Client: A tyrosine sits among charged side chains on a helix of my target, a thioredoxin domain-containing protein from Bdelloidea.

The target sequence is: MTTDVASLAQFNNIQANVSPKTELIVLFFFDRRHEDCERIERYVNLWSEDDDYINRVLIIKCNKQSCNPDIFEKYNVKAIPIFLFIKNNKQVAPPSTESVDKIEAIINGLLGIEN

My starting minibinder is: NLSEEEKAEKLREFKRLARELLAKIKKELDLDDPKLRENISNIREVIKEEGSSEEKVKRRIDVMADTLEHIKEKHPEAFQKLKRQFKPVAKVYA

Here is the predicted structure of the unmutated complex.
């Protein structure tokens, strides 16, 4: 399941009400106007249909075009695209700007899934 | 900046995966859906194209995204069978 957020307040509310089945929140900071980000976003959307991630990973999309800067400022996001990995309101891995293959490897490691 | 050899390799992989996806779409779905027939025709077109200009790559991505969204919306049970086939195609240019 992927969810666009417009602000830090919206994200905080989602985080406070997250299902107990959810093991990981992935924040995806991007700008939908850039072709590179558009390509990555289309692939990221398929993570919500992945049998290994469904109901376990919550994908939060922070589109710079439509999102209040407050959430970018909260997480000190200076370059995009970038992925953050959050569990129990804490970052559980370094932010990553790497390829989608490497991002999937990070997610799998955090979920205990074999690569 | 991809080399010409790298672009050609990505195109070969895209074509291989797109052909596999197209075969599975035809197997799993009734073609009594005009939009789906249009999507299939567009997939055939992009499989035949040579070269990897930015415009051609964008069209390959757009055709697959449009096909995915249509199948997901109008044929959700078939989508569940096809989603594993869509993911590798989407990855080629991601």
């Amino acid at each position: 399941m992927t969810t666009d957020v417009a602000s830090l307040a919206q994200f905080n509310n989602i985080q406070a009400n997250v299902s107990p089945k959810t093991e990981l929140i992935v924040l995806f900071f991007f700008d939908r106007r850039h072709e590179d980000c558009e390509r990555i976003e289309r692939y990221v959307n398929l993570w919500s249909e992945d049998d290994d991630y469904i109901n376990r990973v919550l994908i939060i999309k922070c589109n710079k075009q439509s999102c209040n800067p407050d959430i970018f400022e909260k997480y000190n996001v200076k370059a995009i695209p970038i992925f953050l990995f959050i569990k129990n309101n804490k970052q559980v891995a370094p932010p990553s700007t790497e390829s989608v293959d490497k991002i999937e490897a990070i997610i799998n490691g955090l979920l205990g899934i074999e690569n | 900046n991809l080399s010409e050899e790298e672009k050609a390799e990505k195109l070969r992989e895209f074509k291989r995966l797109a052909r596999e996806l197209l075969a599975k779409i035809k197997k799993e779905l009734d073609l009594d859906d005009p939009k789906l027939r249009e999507n299939i025709s567009n997939i055939r077109e992009v499989i035949k194209e040579e070269g990897s200009s930015e415009e051609k790559v964008k069209r390959r991505i757009d055709v697959m995204a449009d096909t995915l969204e249509h199948i997901k919306e109008k044929h959700p049970e078939a989508f569940q069978k096809l989603k594993r086939q869509f993911k590798p195609v989407a990855k080629v240019y991601a």

Consultant: That is the target's Tyr43, near Arg42, Leu46 and several acidic residues. The binder faces it with helix 3, including positions 58 to 72, and helix 4, including 79 to 91. All structures and binding effects here are computed, not measured.

Client: What about lysine in place of the binder's Arg84 and tyrosine in place of Lys91?

Consultant: The variant is predicted to bind far worse. In the parent, the best design so far, Arg84 pairs with the target's Asp51, and Lys91 with Asp101 and Glu104. The variant has no reliable pose, so contacts cannot explain the loss.

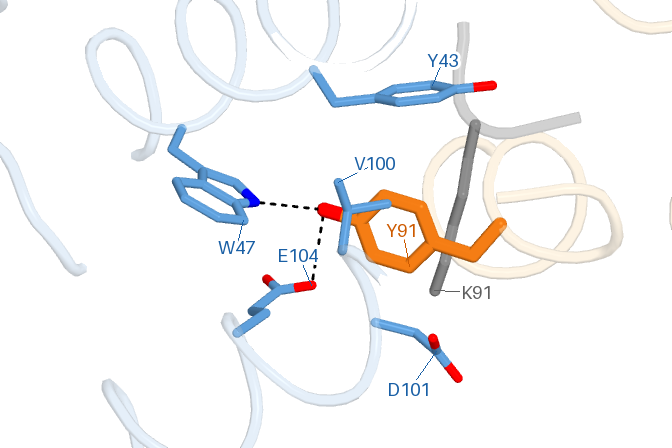
Tyrosine (orange) in place of Lys91 (gray), with target residues in blue, including Tyr43, Asp101 and Glu104. Only one of the repeated predictions is pictured each time, with dashes for its possible hydrogen bonds; the text follows the consensus of the predictions, so the two can differ.

Client: And asparagine in place of Lys58, with leucine in place of Ala65?

Consultant: Computed binding is essentially unchanged. Asn58 reaches the target's Arg39, and Leu65 rests on Arg42 as alanine does. The pose shifts and adds salt bridges to both arginines, without net benefit.

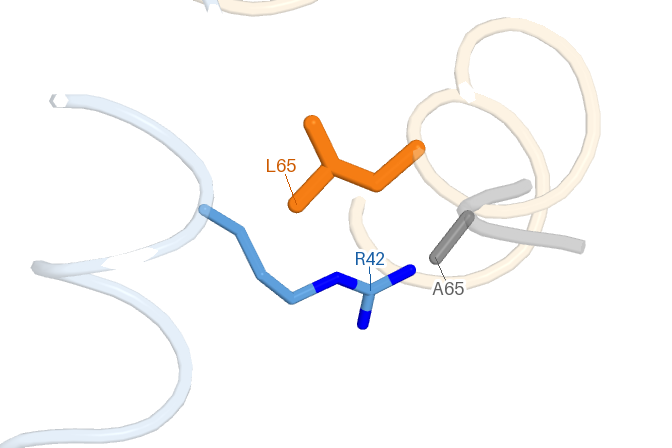
Leucine in place of Ala65, beside the target's Arg42.

Client: Suppose leucine in place of Ala65 comes with tyrosine in place of Lys91?

Consultant: The modelled interaction gets stronger, making this the parent. In a shifted pose, Leu65 touches the target's Tyr43 as well as Arg42. Tyr91 trades lysine's salt bridges for broader packing on Tyr43, Val100, Asp101 and Glu104, and hydrogen bonds to Trp47 and Glu104. A ring with a hydroxyl seems suited to this partly polar patch, though neither replacement is isolated.

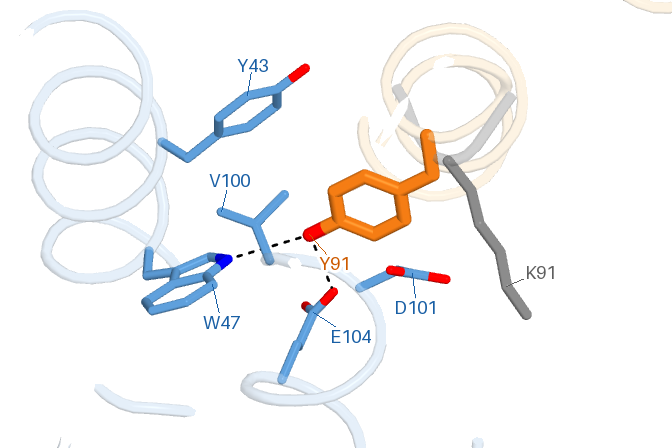
Tyrosine in place of Lys91 near the target's Tyr43, Trp47 and Glu104, with the old binder overlaid on the new pose.

Client: How about arginine in place of Lys58 and alanine in place of Leu68?

Consultant: The predicted effect is neutral, so the parent stays. Arg58 keeps the salt bridge to the target's Glu35, and Ala68 still touches Leu46, suggesting that leucine's bulk is dispensable there.

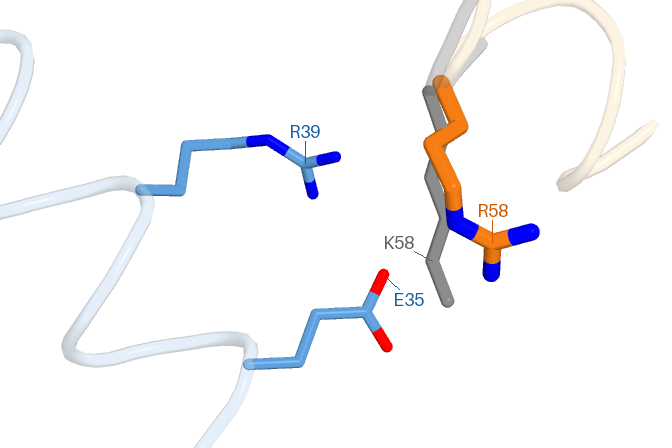
Arginine in place of Lys58, with the target's Glu35 and Arg39.

Client: What of lysine in place of Arg84, with leucine in place of Ala90?

Consultant: Computed binding goes up sharply, and both carry forward. Neither residue at 84 holds a steady contact in this pose. Leu90 keeps alanine's backbone hydrogen bond to the target's Tyr43 and adds packing against it. Covering that aromatic side chain plausibly helps, although Lys84 may contribute.

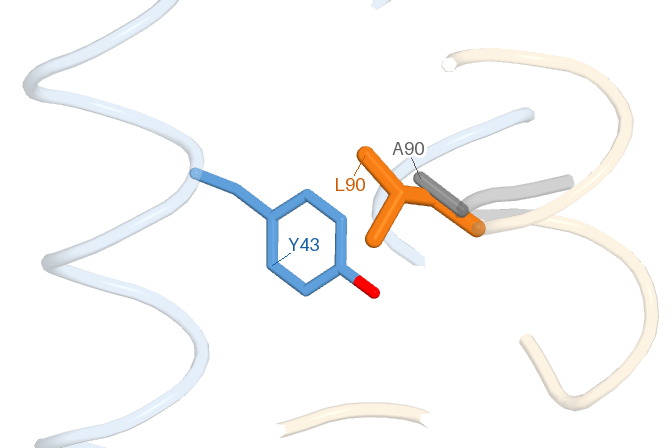
Leucine in place of Ala90, beside the target's Tyr43.

Client: Phenylalanine in place of Leu68 and leucine in place of Gln80?

Consultant: The modelled interaction gets much weaker. Phe68 still meets the target's Leu46, but Leu80 cannot make glutamine's hydrogen bonds to the backbone of Glu49 and Asp51. That loss may matter, as may the larger ring at 68.

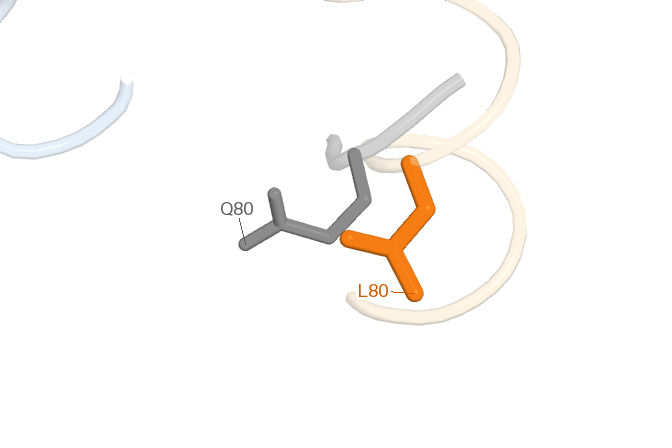
Leucine in place of Gln80, with the old binder overlaid on the new pose and no target residue near enough to draw.

Client: What happens with glutamate in place of Lys83 and methionine in place of Leu90?

Consultant: The variant is predicted to bind worse. A salt bridge to the target's Asp50 becomes a meeting of negative charges, which probably repel. Met90 still lies against Tyr43 but loses the backbone hydrogen bond.

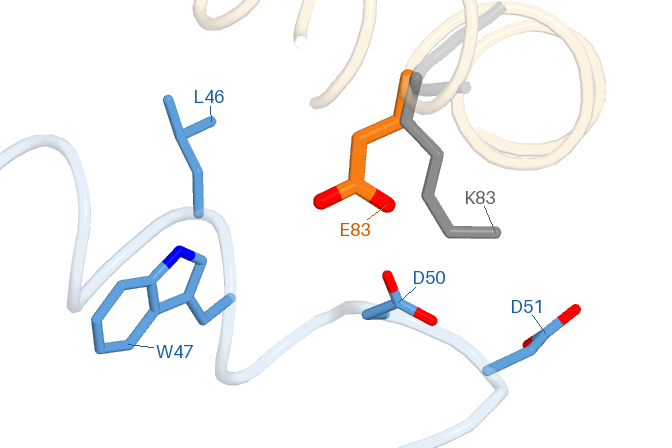
Glutamate in place of Lys83, near the target's Asp50 and Asp51.

Client: Take tryptophan in place of Asp62 and threonine in place of Gln80.

Consultant: The predicted effect is negative. Trp62 leans on the target's Glu38 and Arg39, giving up salt bridges to Arg39 and Arg42. The shorter Thr80 only grazes Asp51. Either loss of polar contacts could be responsible.

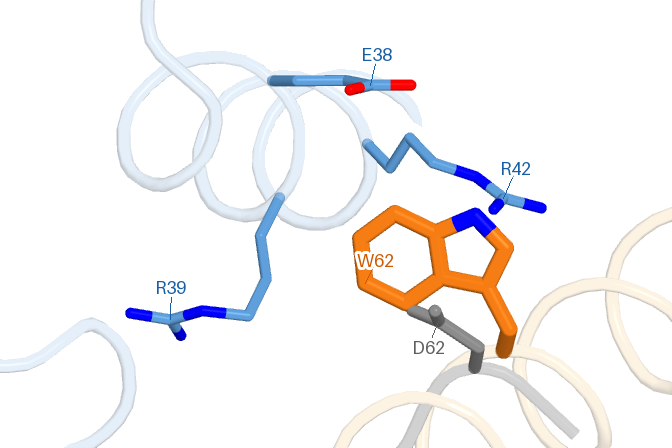
Tryptophan in place of Asp62, with the target's Glu38, Arg39 and Arg42.

Client: And phenylalanine in place of Lys72, with proline in place of Tyr91?

Consultant: This pair is predicted to destabilize the complex severely. Phe72 keeps contact with the target's Glu49, but Pro91 touches only Ser99, losing tyrosine's whole network. Proline may also distort helix 4, since Leu90's backbone hydrogen bond disappears.

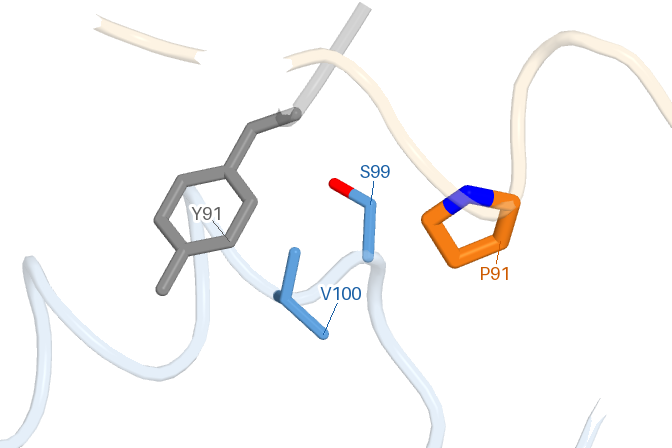
Proline in place of Tyr91 near the target's Ser99 and Val100, with the old binder overlaid on the new pose.

Client: How does alanine in place of Leu68 fare with lysine in place of Tyr91?

Consultant: Computed binding goes down steeply. Ala68 still touches the target's Leu46. Lys91 pairs with Glu104 but abandons Tyr43, Trp47 and Val100. Since Ala68 is tolerated in an earlier variant, losing tyrosine is the likelier cause.

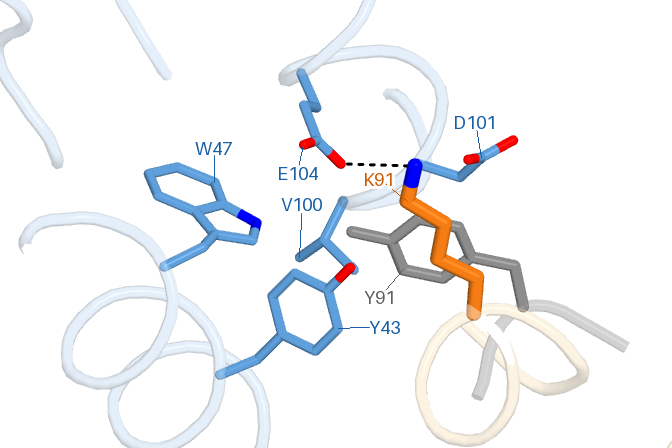
Lysine in place of Tyr91, with the target's Tyr43, Trp47, Val100 and Glu104.

Client: And arginine in place of Lys58, with lysine in place of Tyr91?

Consultant: Predicted binding is again far worse. Arg58 leaves the target's Glu35 and approaches the like-charged Arg39. Lys91 bridges to both Asp101 and Glu104, yet charge pairing apparently cannot substitute for the ring in this parent.

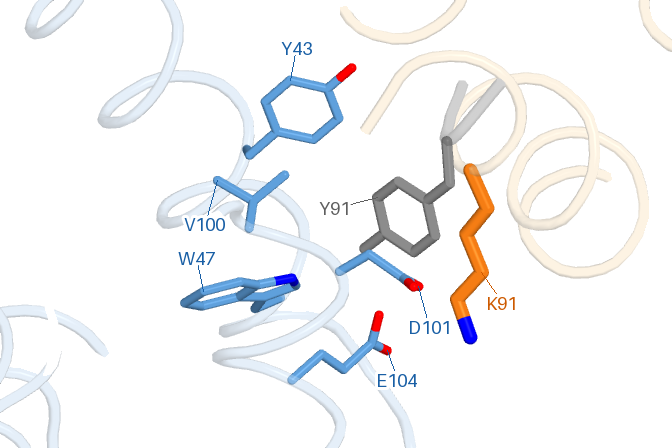
Lysine in place of Tyr91, near the target's Asp101 and Glu104.

Client: What about aspartate in place of Lys58 and lysine in place of Gln80?

Consultant: The predicted effect is strongly negative. Asp58 pairs with the target's Arg39 but sits near the acidic Glu35. Lys80 touches Asp51 without glutamine's backbone hydrogen bonds. Each replacement at 80 loses those bonds, which suggests the amide matters.

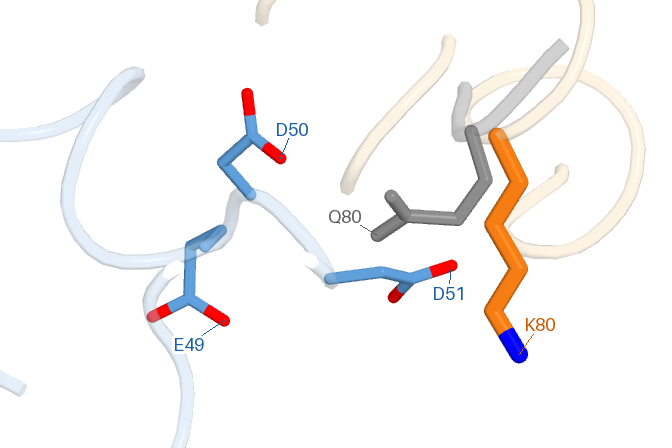
Lysine in place of Gln80, with the target's Glu49, Asp50 and Asp51.

Client: Leucine in place of Lys58 and tyrosine in place of Lys83?

Consultant: These are predicted to stabilize the complex, giving a new parent. Leu58 exchanges a salt bridge to the target's Glu35 for packing on Arg39. Tyr83 loses the bridge to Asp50 but lies against it and Leu46, hydrogen bonding to Leu46's backbone. Close packing seems to outweigh the lost charges, though the credit cannot be divided.

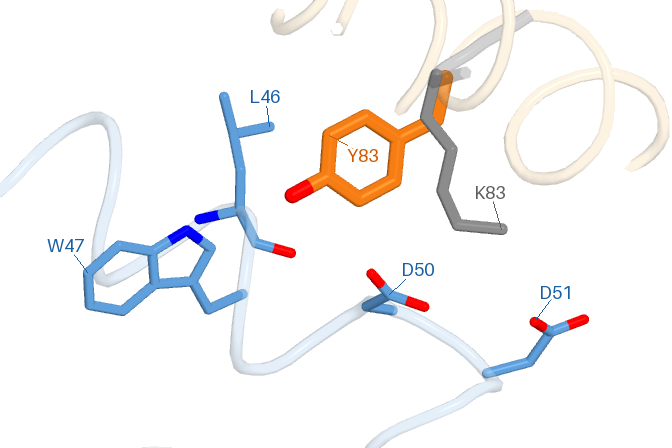
Tyrosine in place of Lys83, near the target's Leu46 and Asp50.

Client: Then tryptophan in place of Leu58, with asparagine in place of Ala94?

Consultant: The modelled interaction holds about level, so the parent stays. Trp58 also rests on the target's Arg39. Asn94, in the binder's terminal loop, adds contact with Ser99 and a hydrogen bond to Asp101. The binder's Ile61 leaves Arg39 and Tyr43, perhaps offsetting that.

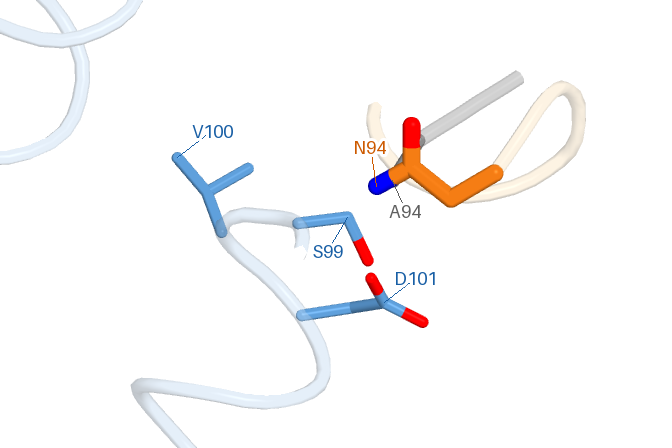
Asparagine in place of Ala94, with the target's Ser99, Val100 and Asp101.

Client: Consider valine in place of Ile61 and arginine in place of Glu69.

Consultant: The variant is predicted to bind much worse. The shorter Val61 loses isoleucine's packing on the target's Arg39 and Tyr43. Reversing the charge at 69 removes a salt bridge to Arg42. Together they appear to loosen helix 3, whose neighbouring residues also lose contacts.

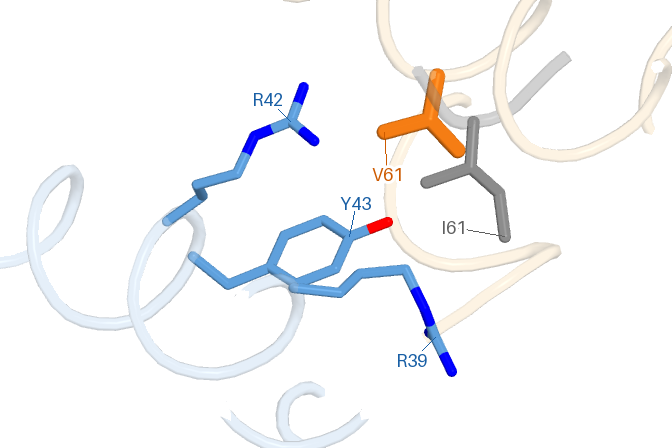
Valine in place of Ile61, with the target's Arg39, Arg42 and Tyr43.

Client: What of proline in place of Asp62 and histidine in place of Phe79?

Consultant: Computed binding goes down by a wide margin. Pro62 forfeits the salt bridges to the target's Arg39 and Arg42 and may bend helix 3. The more polar His79 keeps contact with Glu49 but loses the hydrophobic Leu46.

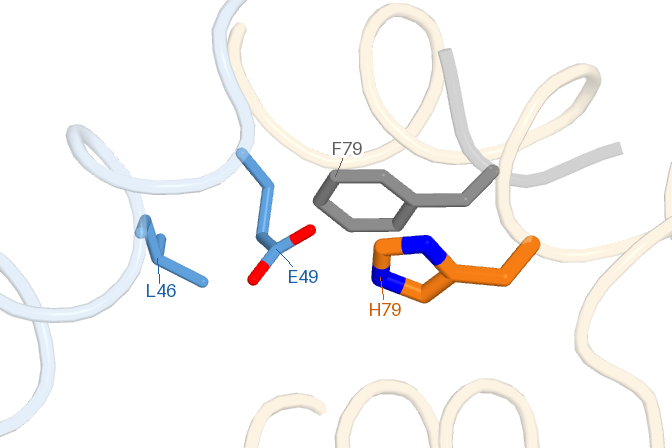
Histidine in place of Phe79, with the target's Leu46 and Glu49.

Client: And arginine in place of Lys84, with leucine in place of Lys87?

Consultant: The modelled interaction gets far weaker. Where Lys84 hardly meets the target, Arg84 bridges to Asp50, Asp52 and Glu104. Leu87, however, loses lysine's bridges to Asp50 and Glu104. This suggests the positive charge serves better at 87, though Arg84 could itself be costly.

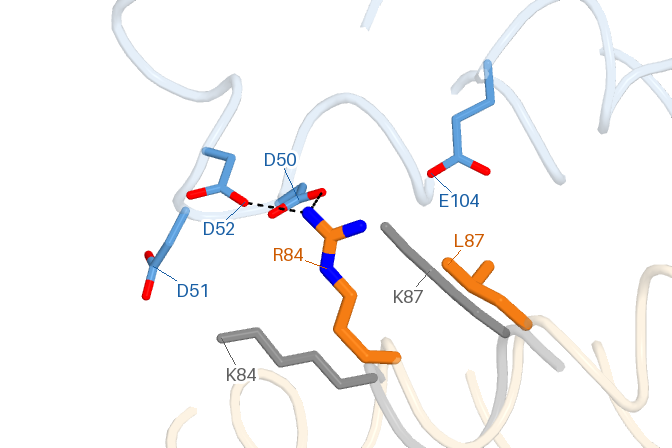
Arginine in place of Lys84 and leucine in place of Lys87, near the target's Asp50, Asp52 and Glu104.

Client: Which design comes out best?

Consultant: The parent carrying Leu58, Leu65, Tyr83, Lys84, Leu90 and Tyr91. It is predicted to bind far better than the start, with a confidently modelled interface.

Its sequence is: NLSEEEKAEKLREFKRLARELLAKIKKELDLDDPKLRENISNIREVIKEEGSSEEKVLRRIDVMLDTLEHIKEKHPEAFQKLYKQFKPVLYVYA

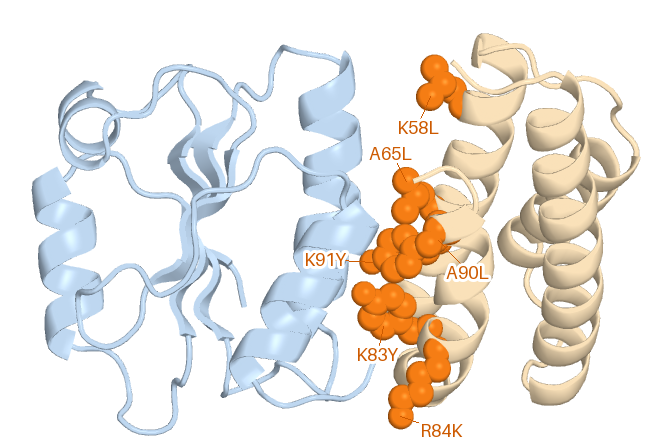
The final complex, with the target pale blue, the binder pale orange and side chains that differ from the start as orange spheres.

Client: So what does this target want from a binder?

Consultant: The predictions favor hydrophobic cover for the target's Tyr43 from the binder's Ile61, Leu65 and Leu90, with Tyr91 both packing and hydrogen bonding. Phe79 and Tyr83 suit the target's Leu46. Around these, they favor acidic side chains at binder positions 62, 66 and 69 facing the target's arginines, Lys87 between its Asp50 and Glu104, and Gln80 against its backbone. Binder positions 58 and 94 look more tolerant.

Since replacements come in pairs, individual blame is uncertain. Still, the predictions argue against proline in these helices, an acid facing Asp50, a base facing Arg42, and giving up the binder's Gln80 or Tyr91.